The target was a protein annotated as 50S ribosomal protein L7/L12, from Candidatus Saccharibacteria, and the binder was a 73-residue miniprotein.

Target sequence: MSELPEKQIKRLRSLIQEAETNLAAARELLNSVVGDGNIVTTPREVIVSAPEGKIIEGVFDGQIMIDQDGKNYPVPANYASKSKLVEGDIMKLTITPEGKFLYKQIGPVERKTVIGTLTHHDDKYFVEVSGREYEILYASVTYFRLREGAQVSVVIPANNAQANWAAVEAAL

Starting binder: GYFNEDGEYVPGYDDMTEEAFQIMLRNFVFPSEEAAQAFFRLMAGYSAEERRATYAALLERHMRRYFRRVGLQ

Predicted structure:
């Protein structure tokens, strides 16, 4: 490595110091979360009916869940593909005190089954049905072992002509 | 994850990607995007297993604090 100019050395030193500061802050945050062991229980006990989890309700958009405030929440792609979640489904996410994620479909949209041809372009997978394309999850391609050009049975919202996503039901 | 007796798929932590954990941490744990980004930059120097364990621990700690506060109401 050739000798660096003094200005670049000063910048490198500054970046290292910033990283060290950020690391110390992250370690302190982590220690605060892990090392916080003292729980003060009030004399008034209210835990008899304590919530089982923090509950978020939202709409599945084909990849993620969106709550009433427009905030995005993840939906595991394997869950979406294996459960055949459909764009528009109402979902509940429960985050337990242990930090676990429990998903439940609480308001499924009316579905219809159609047959199309698997296509692949722009690093995305689609099922073409009568001149229209519906995007599908990559997790569905791997789970159902779909091949480009295969006939695929998919599920779409029955009453939403604007839907862009389909759920794979089966390879044909 | 696993299929239950009714044939429904029940997701587990093995279905959650690192990106999904990061989104949840942003949503619940960090006070700002800047704080989240600084933390994730520092975590890049650790193994994927260590990062995953740390993200899960942070979320669990936060949720336990949350539920203790709600239980006191």
């Amino acid at each position: 490595m050739s000798e660096l100019p003094e200005k670049q050395i000063k910048r490198l030193r500054s970046l290292i110091q910033e990283a060290e500061t950020n690391l110390a802050a992250a370690r302190e945050l982590l220690n605060s979360v892990v090392g916080d062991g003292n729980i003060v229980t009030t004399p008034r006990e209210v835990i008899v009916s304590a919530p089982e989890g923090k509950i978020i309700e939202g709409v599945f958009d084909g990849q993620i869940m969106i709550d009433q405030d427009g905030k995005n929440y993840p939906v595991p792609a394997n869950y979406a593909s294996k459960s055949k979640l459909v764009e528009g489904d109402i979902m509940k996410l429960t985050i337990t005190p242990e930090g676990k994620f429990l998903y439940k479909q609480i308001g499924p949209v009316e579905r219809k089954t159609v047959i199309g041809t698997l296509t692949h372009h722009d690093d995305k997978y689609f099922v073409e049905v009568s001149g229209r394309e519906y995007e599908i999850l990559y997790a569905s391609v791997t789970y159902f072992r779909l091949r480009e050009g295969a006939q695929v049975s998919v599920v779409i919202p029955a009453n939403n002509a604007q839907a862009n996503w389909a759920a794979v039901e089966a390879a044909l | 994850g696993y299929f239950n007796e009714d044939g429904e798929y029940v997701p587990g932590y093995d279905d959650m990607t690192e990106e999904a954990f990061q989104i949840m941490l942003r949503n619940f744990v960090f006070p700002s995007e800047e704080a989240a980004q600084a933390f994730f930059r520092l975590m890049a120097g650790y193994s994927a297993e260590e990062r995953r364990a740390t993200y899960a621990a942070l979320l669990e700690r936060h949720m336990r604090r949350y539920f203790r506060r709600v239980g006191l109401q």

The site centered on the target's Y73, P74, I95 and F101, a largely nonpolar patch covered by the binder's first helix. The binder's second strand lay by target P76, Y79 and Y103, and its third helix reached target K54 and P97. All structures and binding outcomes here were computed, and none was measured. Each round made substitutions in the current lead, initially the starting binder.

## Round 1: G12S

In this model, G12S left the binder no better or worse at binding. Neither glycine nor serine at this loop position made a lasting contact with the target, so the added hydroxyl apparently had little to do.

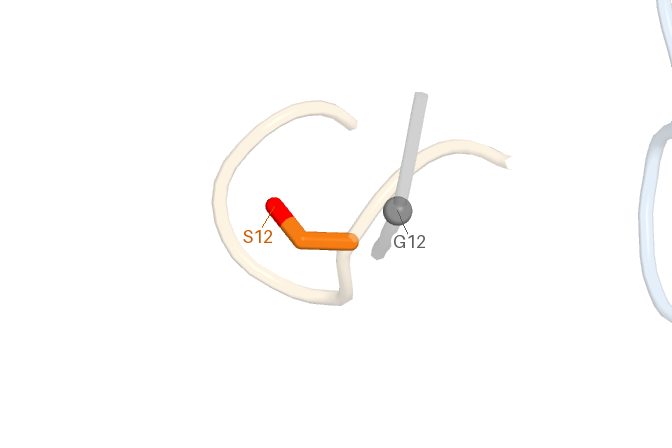
G12S, with no target residue near enough to draw; close-ups show old side chains in gray, new ones in orange and target residues in blue. Here and below, any dashes link polar atoms that lie close in one sampled model; the text goes by what most predictions agree on, which may be fewer bonds.

## Round 2: I23W, R41Q and L72V

The binder bearing I23W, R41Q and L72V fell far below the current lead in predicted binding, and could not be placed reliably on the target. In the first helix, I23 had rested against target P74. Loop residue L72 had touched target T42, while R41, in the second helix, had no regular partner. Tryptophan may have been too bulky beside P74, though its effect could not be separated from the others.

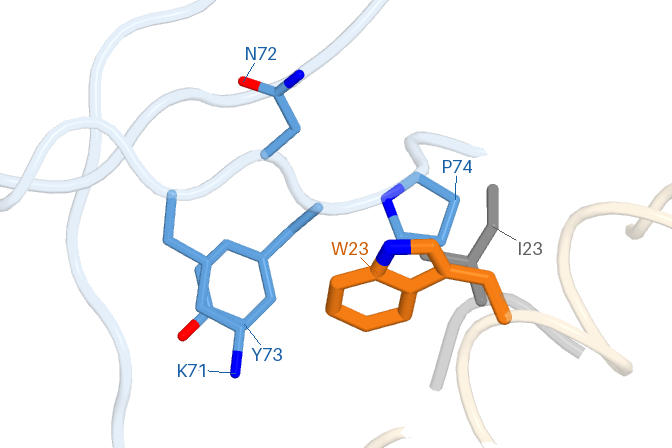
I23W beside target K71, N72, Y73 and P74.

## Round 3: R65L

The predicted effect of R65L on binding was null. This third-helix position held no consistent contact as arginine or leucine, which probably explains why losing the charge mattered so little.

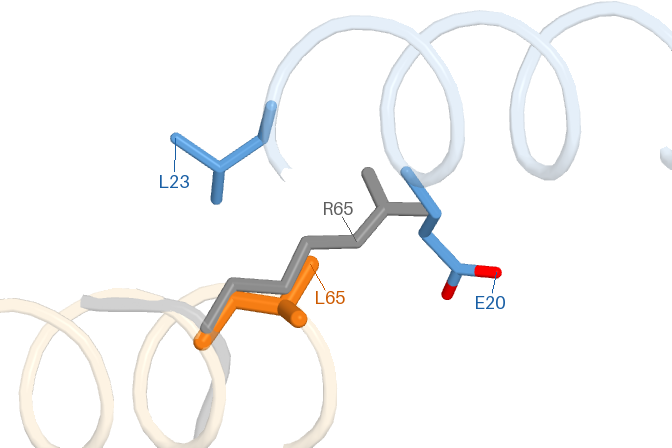
R65L with target E20 and L23.

## Round 4: R65H, F67L and R68I

Taken together, the third-helix substitutions R65H, F67L and R68I appeared to disfavor binding in the model. F67 had spread its ring across target G53, K54, T96 and P97, whereas leucine reached only G53. I68 gained a contact with target I47, and position 65 still had none. The lost aromatic coverage was the likeliest cause, although F67L was not tested alone.

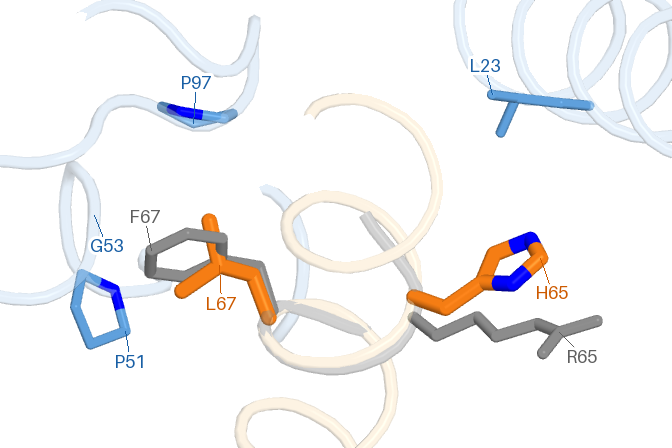
F67L and R65H with target L23, P51, G53 and P97.

## Round 5: Y9H and E60K

Compared with the current lead, Y9H with E60K produced far looser predicted binding, with no dependable pose. Y9, on the second strand, had leaned on target Y79, and E60, in the third helix, had only grazed target P97, E98 and G99. Either the smaller, more polar ring or the charge reversal could have been responsible.

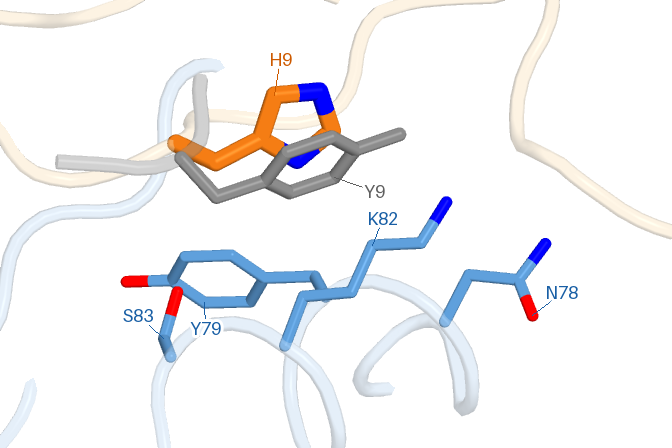
Y9H overlaid on the earlier pose, with target N78, Y79, K82 and S83.

## Round 6: F21L, R65Q and R68E

F21L, R65Q and R68E appeared to have no net effect on modelled binding. Shrinking F21 in the first helix removed its contact with target F101, while positions 65 and 68 engaged nothing before or after. That aromatic contact seemed dispensable, perhaps because the binder's M16 and M24 had also been covering F101.

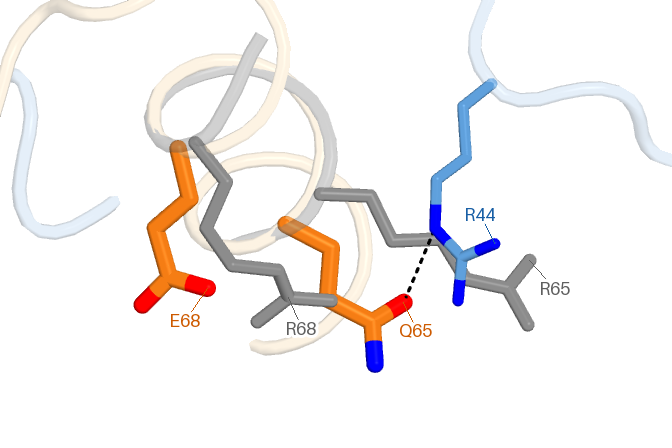
R65Q and R68E with target R44.

## Round 7: A38Y, R61F and V70L

In the model, A38Y, R61F and V70L left binding about where it was. In the third helix, F61 found target I16, where arginine had held no stable contact, and V70L gave up a glancing touch with target P51. Position 38, in the second helix, stayed out of the interface. An extra hydrophobic contact was evidently no guarantee of a gain.

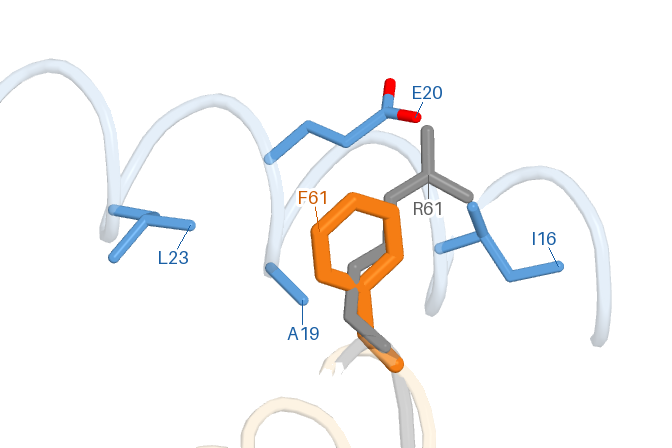
R61F with target I16, A19, E20 and L23.

## Round 8: M24D

The binder bearing M24D badly underperformed the current lead in predicted binding, and its placement became uncertain. From the first helix, M24 had nestled among target Y73, P74, I95 and F101. Aspartate is too short to fill that space, and burying its charge among nonpolar groups would probably be costly. As a lone substitution, it gave clear evidence of this position's importance.

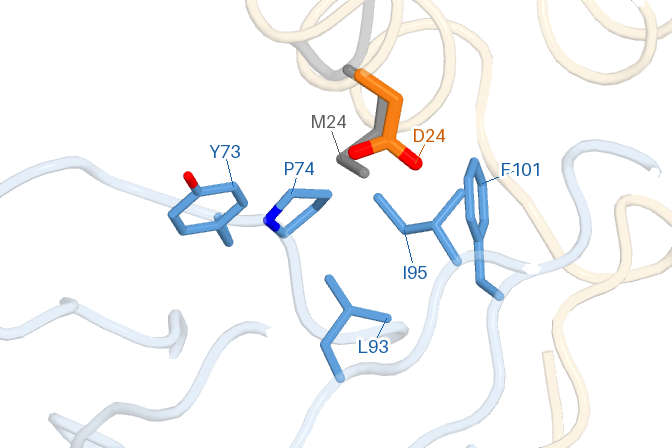
M24D overlaid on the earlier pose, with target Y73, P74, L93, I95 and F101.

## Round 9: N27R

The computed effect of N27R on binding was strongly unfavorable. Like asparagine, arginine at this first-helix position lay against target K71 and Y73 and hydrogen-bonded to the backbone of target N72, so the contacts did not explain the drop. The pose shifted, and a long, positive side chain may have been a poor neighbor for K71.

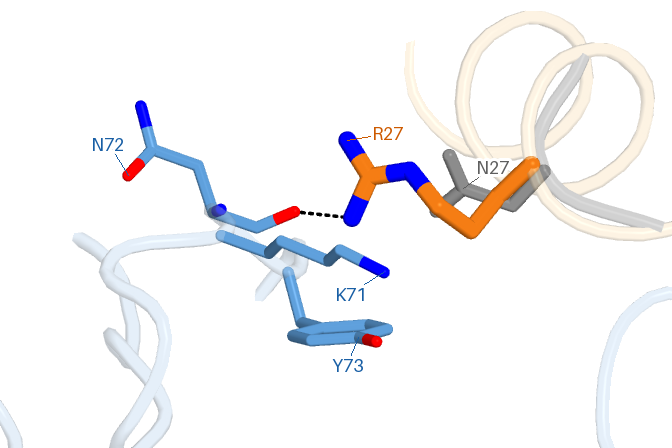
N27R with target K71, N72 and Y73.

## Round 10: I23M

Taken on its own, I23M was predicted to favor binding. Isoleucine had touched only target P74, but methionine extended along target N72, Y73 and P74 as the pose adjusted. Its slim, flexible chain probably followed this surface better than a branched one, and perhaps better than the rigid tryptophan of round 2. This design became the current lead.

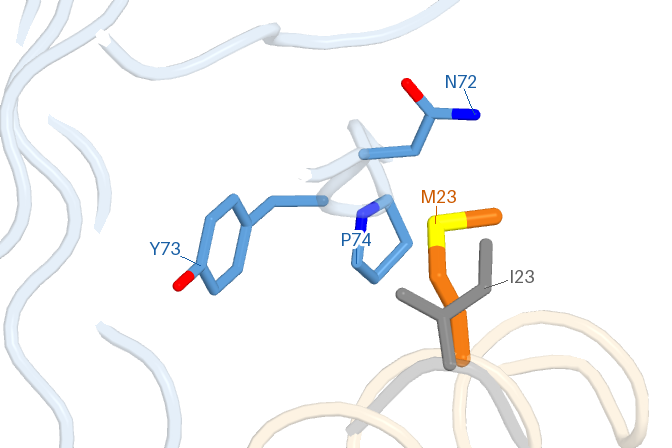
I23M with target N72, Y73 and P74.

## Round 11: A20V, V29Q and V70W

Set against the current lead, A20V, V29Q and V70W gave much looser predicted binding and no trustworthy pose. A20, in the first helix, had sat against target P74, while V29 and V70 had no persistent contacts. Valine may have crowded a spot suited to alanine, but either of the other changes could have contributed.

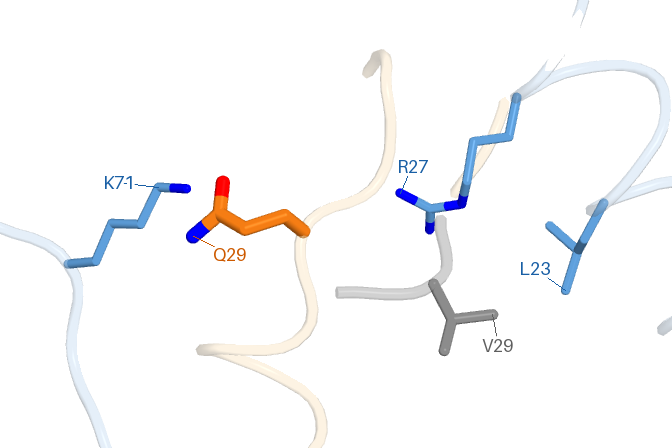
V29Q overlaid on the earlier pose, with target L23, R27 and K71.

## Round 12: D15K

D15K appeared to impair modelled binding severely, leaving the binder without a convincing placement. D15 lay in the loop before the first helix and touched target P76. That contact alone hardly explained so large a loss. Reversing the charge may have unsettled the loop or the start of the helix, where acidic residues are often stabilizing.

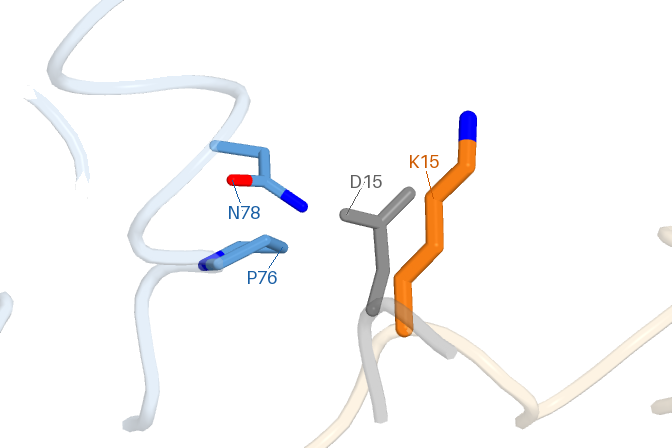
D15K overlaid on the earlier pose, with target P76 and N78.

## Round 13: P11L and A44S

In this model, P11L with A44S made the binder better at binding the target. On the second strand, L11 kept proline's contacts with target P76, F101 and Y103 and added a backbone-to-backbone hydrogen bond with F101. Proline lacks the amide hydrogen that other residues can donate, so replacing it plausibly improved pairing with the target's strand. Position 44, in the second helix, made no contact either way, making P11L the likelier, though unproven, contributor.

As the pose shifted, binder V10 met target K100 and binder Y13 met target G99 and F101. Binder Y9, D15 and F21 lost their packing against target Y103, P76 and F101, respectively. Both substitutions were carried forward.

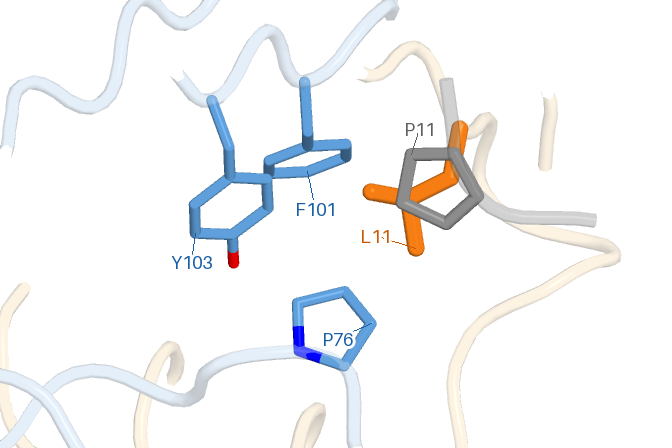
P11L with target P76, F101 and Y103.

## Round 14: Y9E and G12M

The binder bearing Y9E and G12M was predicted to perform far worse than the current lead. E9 retained tyrosine's backbone hydrogen bond to target Y103 and its contact with Y79, but lost P76. M12 reached target K100, while binder L11 slipped off target F101. As in round 5, a large loss accompanied the removal of Y9, suggesting that its ring mattered, though both rounds included a second change.

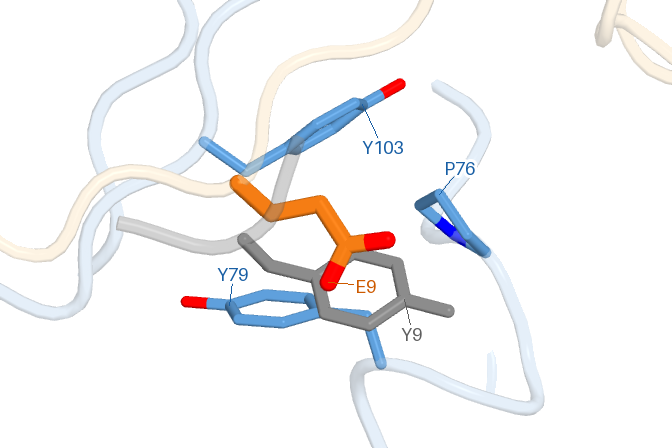
Y9E with target P76, Y79 and Y103.

## Round 15: F28M

For F28M, the computed effect on binding was neutral. Methionine at this first-helix position kept the contacts with target K54 and I95 and lost the one with Y73. Nonpolar bulk seemed to be enough here, even without a ring, and the current lead kept F28.

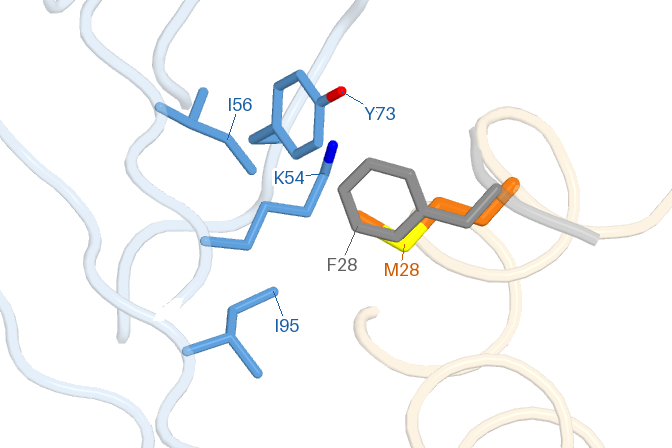
F28M with target K54, I56, Y73 and I95.

## Round 16: M23E and R61Q

Taken as a pair, M23E and R61Q appeared to disfavor modelled binding strongly, and the binder adopted a different pose. M23 had by then been touching target I64, N72, Y73 and P74, and glutamate held none of them. Q61 also lost the hydrogen bond that arginine had made to target S32. A charge on that largely nonpolar patch was a plausible cause, but the two effects were not separated.

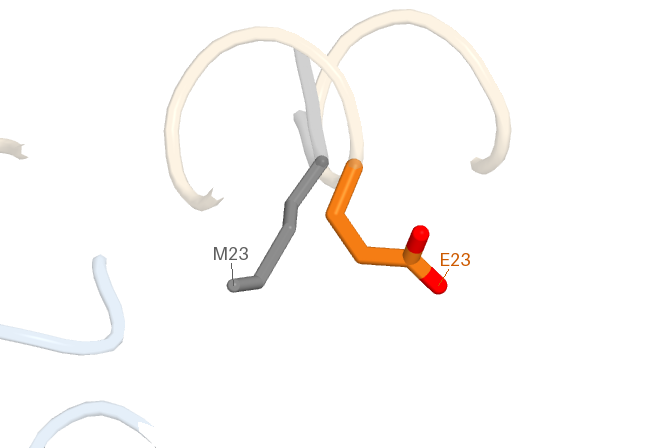
M23E, with no target residue near enough to draw.

## Round 17: G12S, D15E and F21L

Relative to the current lead, G12S, D15E and F21L produced tighter predicted binding. Their own contacts offered little explanation: S12 only brushed target G99, K100 and F101, and positions 15 and 21 had no steady partners before or after. Unlike the lysine of round 12, E15 preserved the loop's negative charge.

The pose shifted, bringing binder F67 onto target I95 and binder L72 onto target G53, but also putting binder R65 near the like-charged target R27. Binder L11 lost its packing with target F101 and Y103, and binder M63 left target K54. G12S and F21L had appeared in neutral rounds on the starting design, so the gain may have come from D15E, the combination or the new background. All three were carried forward.

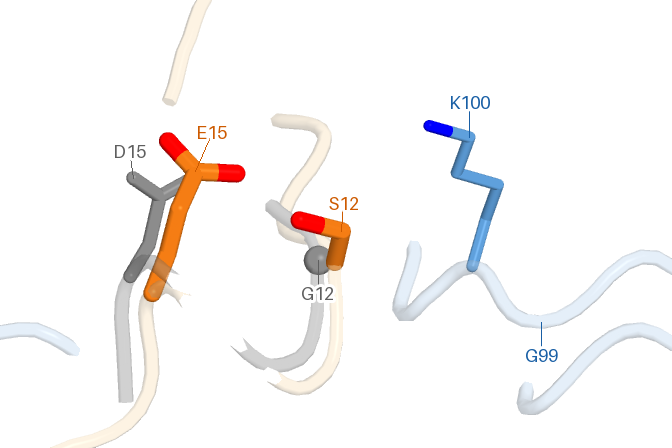
G12S and D15E with target G99 and K100.

## Round 18: S12K, R65Y and Q73N

S12K, R65Y and Q73N were predicted to impair binding. The binder's last residue, Q73, had lain against target P97 and hydrogen-bonded to its backbone, and the shorter asparagine did neither. K12 lost serine's light contacts, while Y65 removed the like-charge pairing with target R27 and merely skimmed target E45.

Elsewhere, binder L11 regained target F101 and Y103, and binder Y13 traded packing on target G99 for a hydrogen bond to its backbone. Binder V10 and M24 lost target K100 and Y73, respectively. The losses seemingly outweighed the gains, with no single substitution clearly to blame.

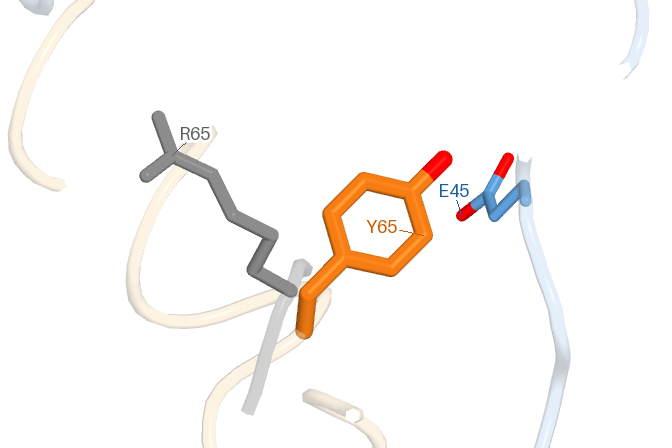
R65Y with target E45.

## The final design and the target's preferences

The best design overall came from round 17 and carried P11L, G12S, D15E, F21L, I23M and A44S. It had a confidently modelled interface and far better predicted binding than the start.

Final binder: GYFNEDGEYVLSYDEMTEEALQMMLRNFVFPSEEAAQAFFRLMSGYSAEERRATYAALLERHMRRYFRRVGLQ

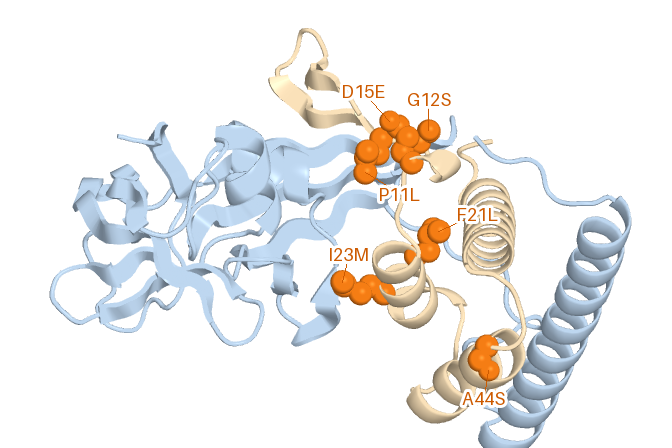
The final complex, with the target in pale blue, the binder in pale orange and side chains that differ from the start as orange spheres.

The predictions favored a nonpolar first-helix face over target Y73, P74, I95 and F101, with methionine at binder positions 23 and 24, phenylalanine or methionine at 28, and a compact, neutral asparagine at 27 bonding to the target's backbone. Beside it, they favored a strand paired with target F101 and Y103, with leucine in place of proline at binder position 11. Evidence from combined substitutions also supported keeping the binder's aromatic Y9 and F67, small A20 and terminal Q73, while positions 21 and 65 seemed more forgiving.

The clearest things to avoid, in these predictions, were aspartate at binder position 24, arginine at 27 and lysine at 15, where the better designs kept an acidic residue. Tryptophan or glutamate at 23 also looked risky, though neither was tested alone.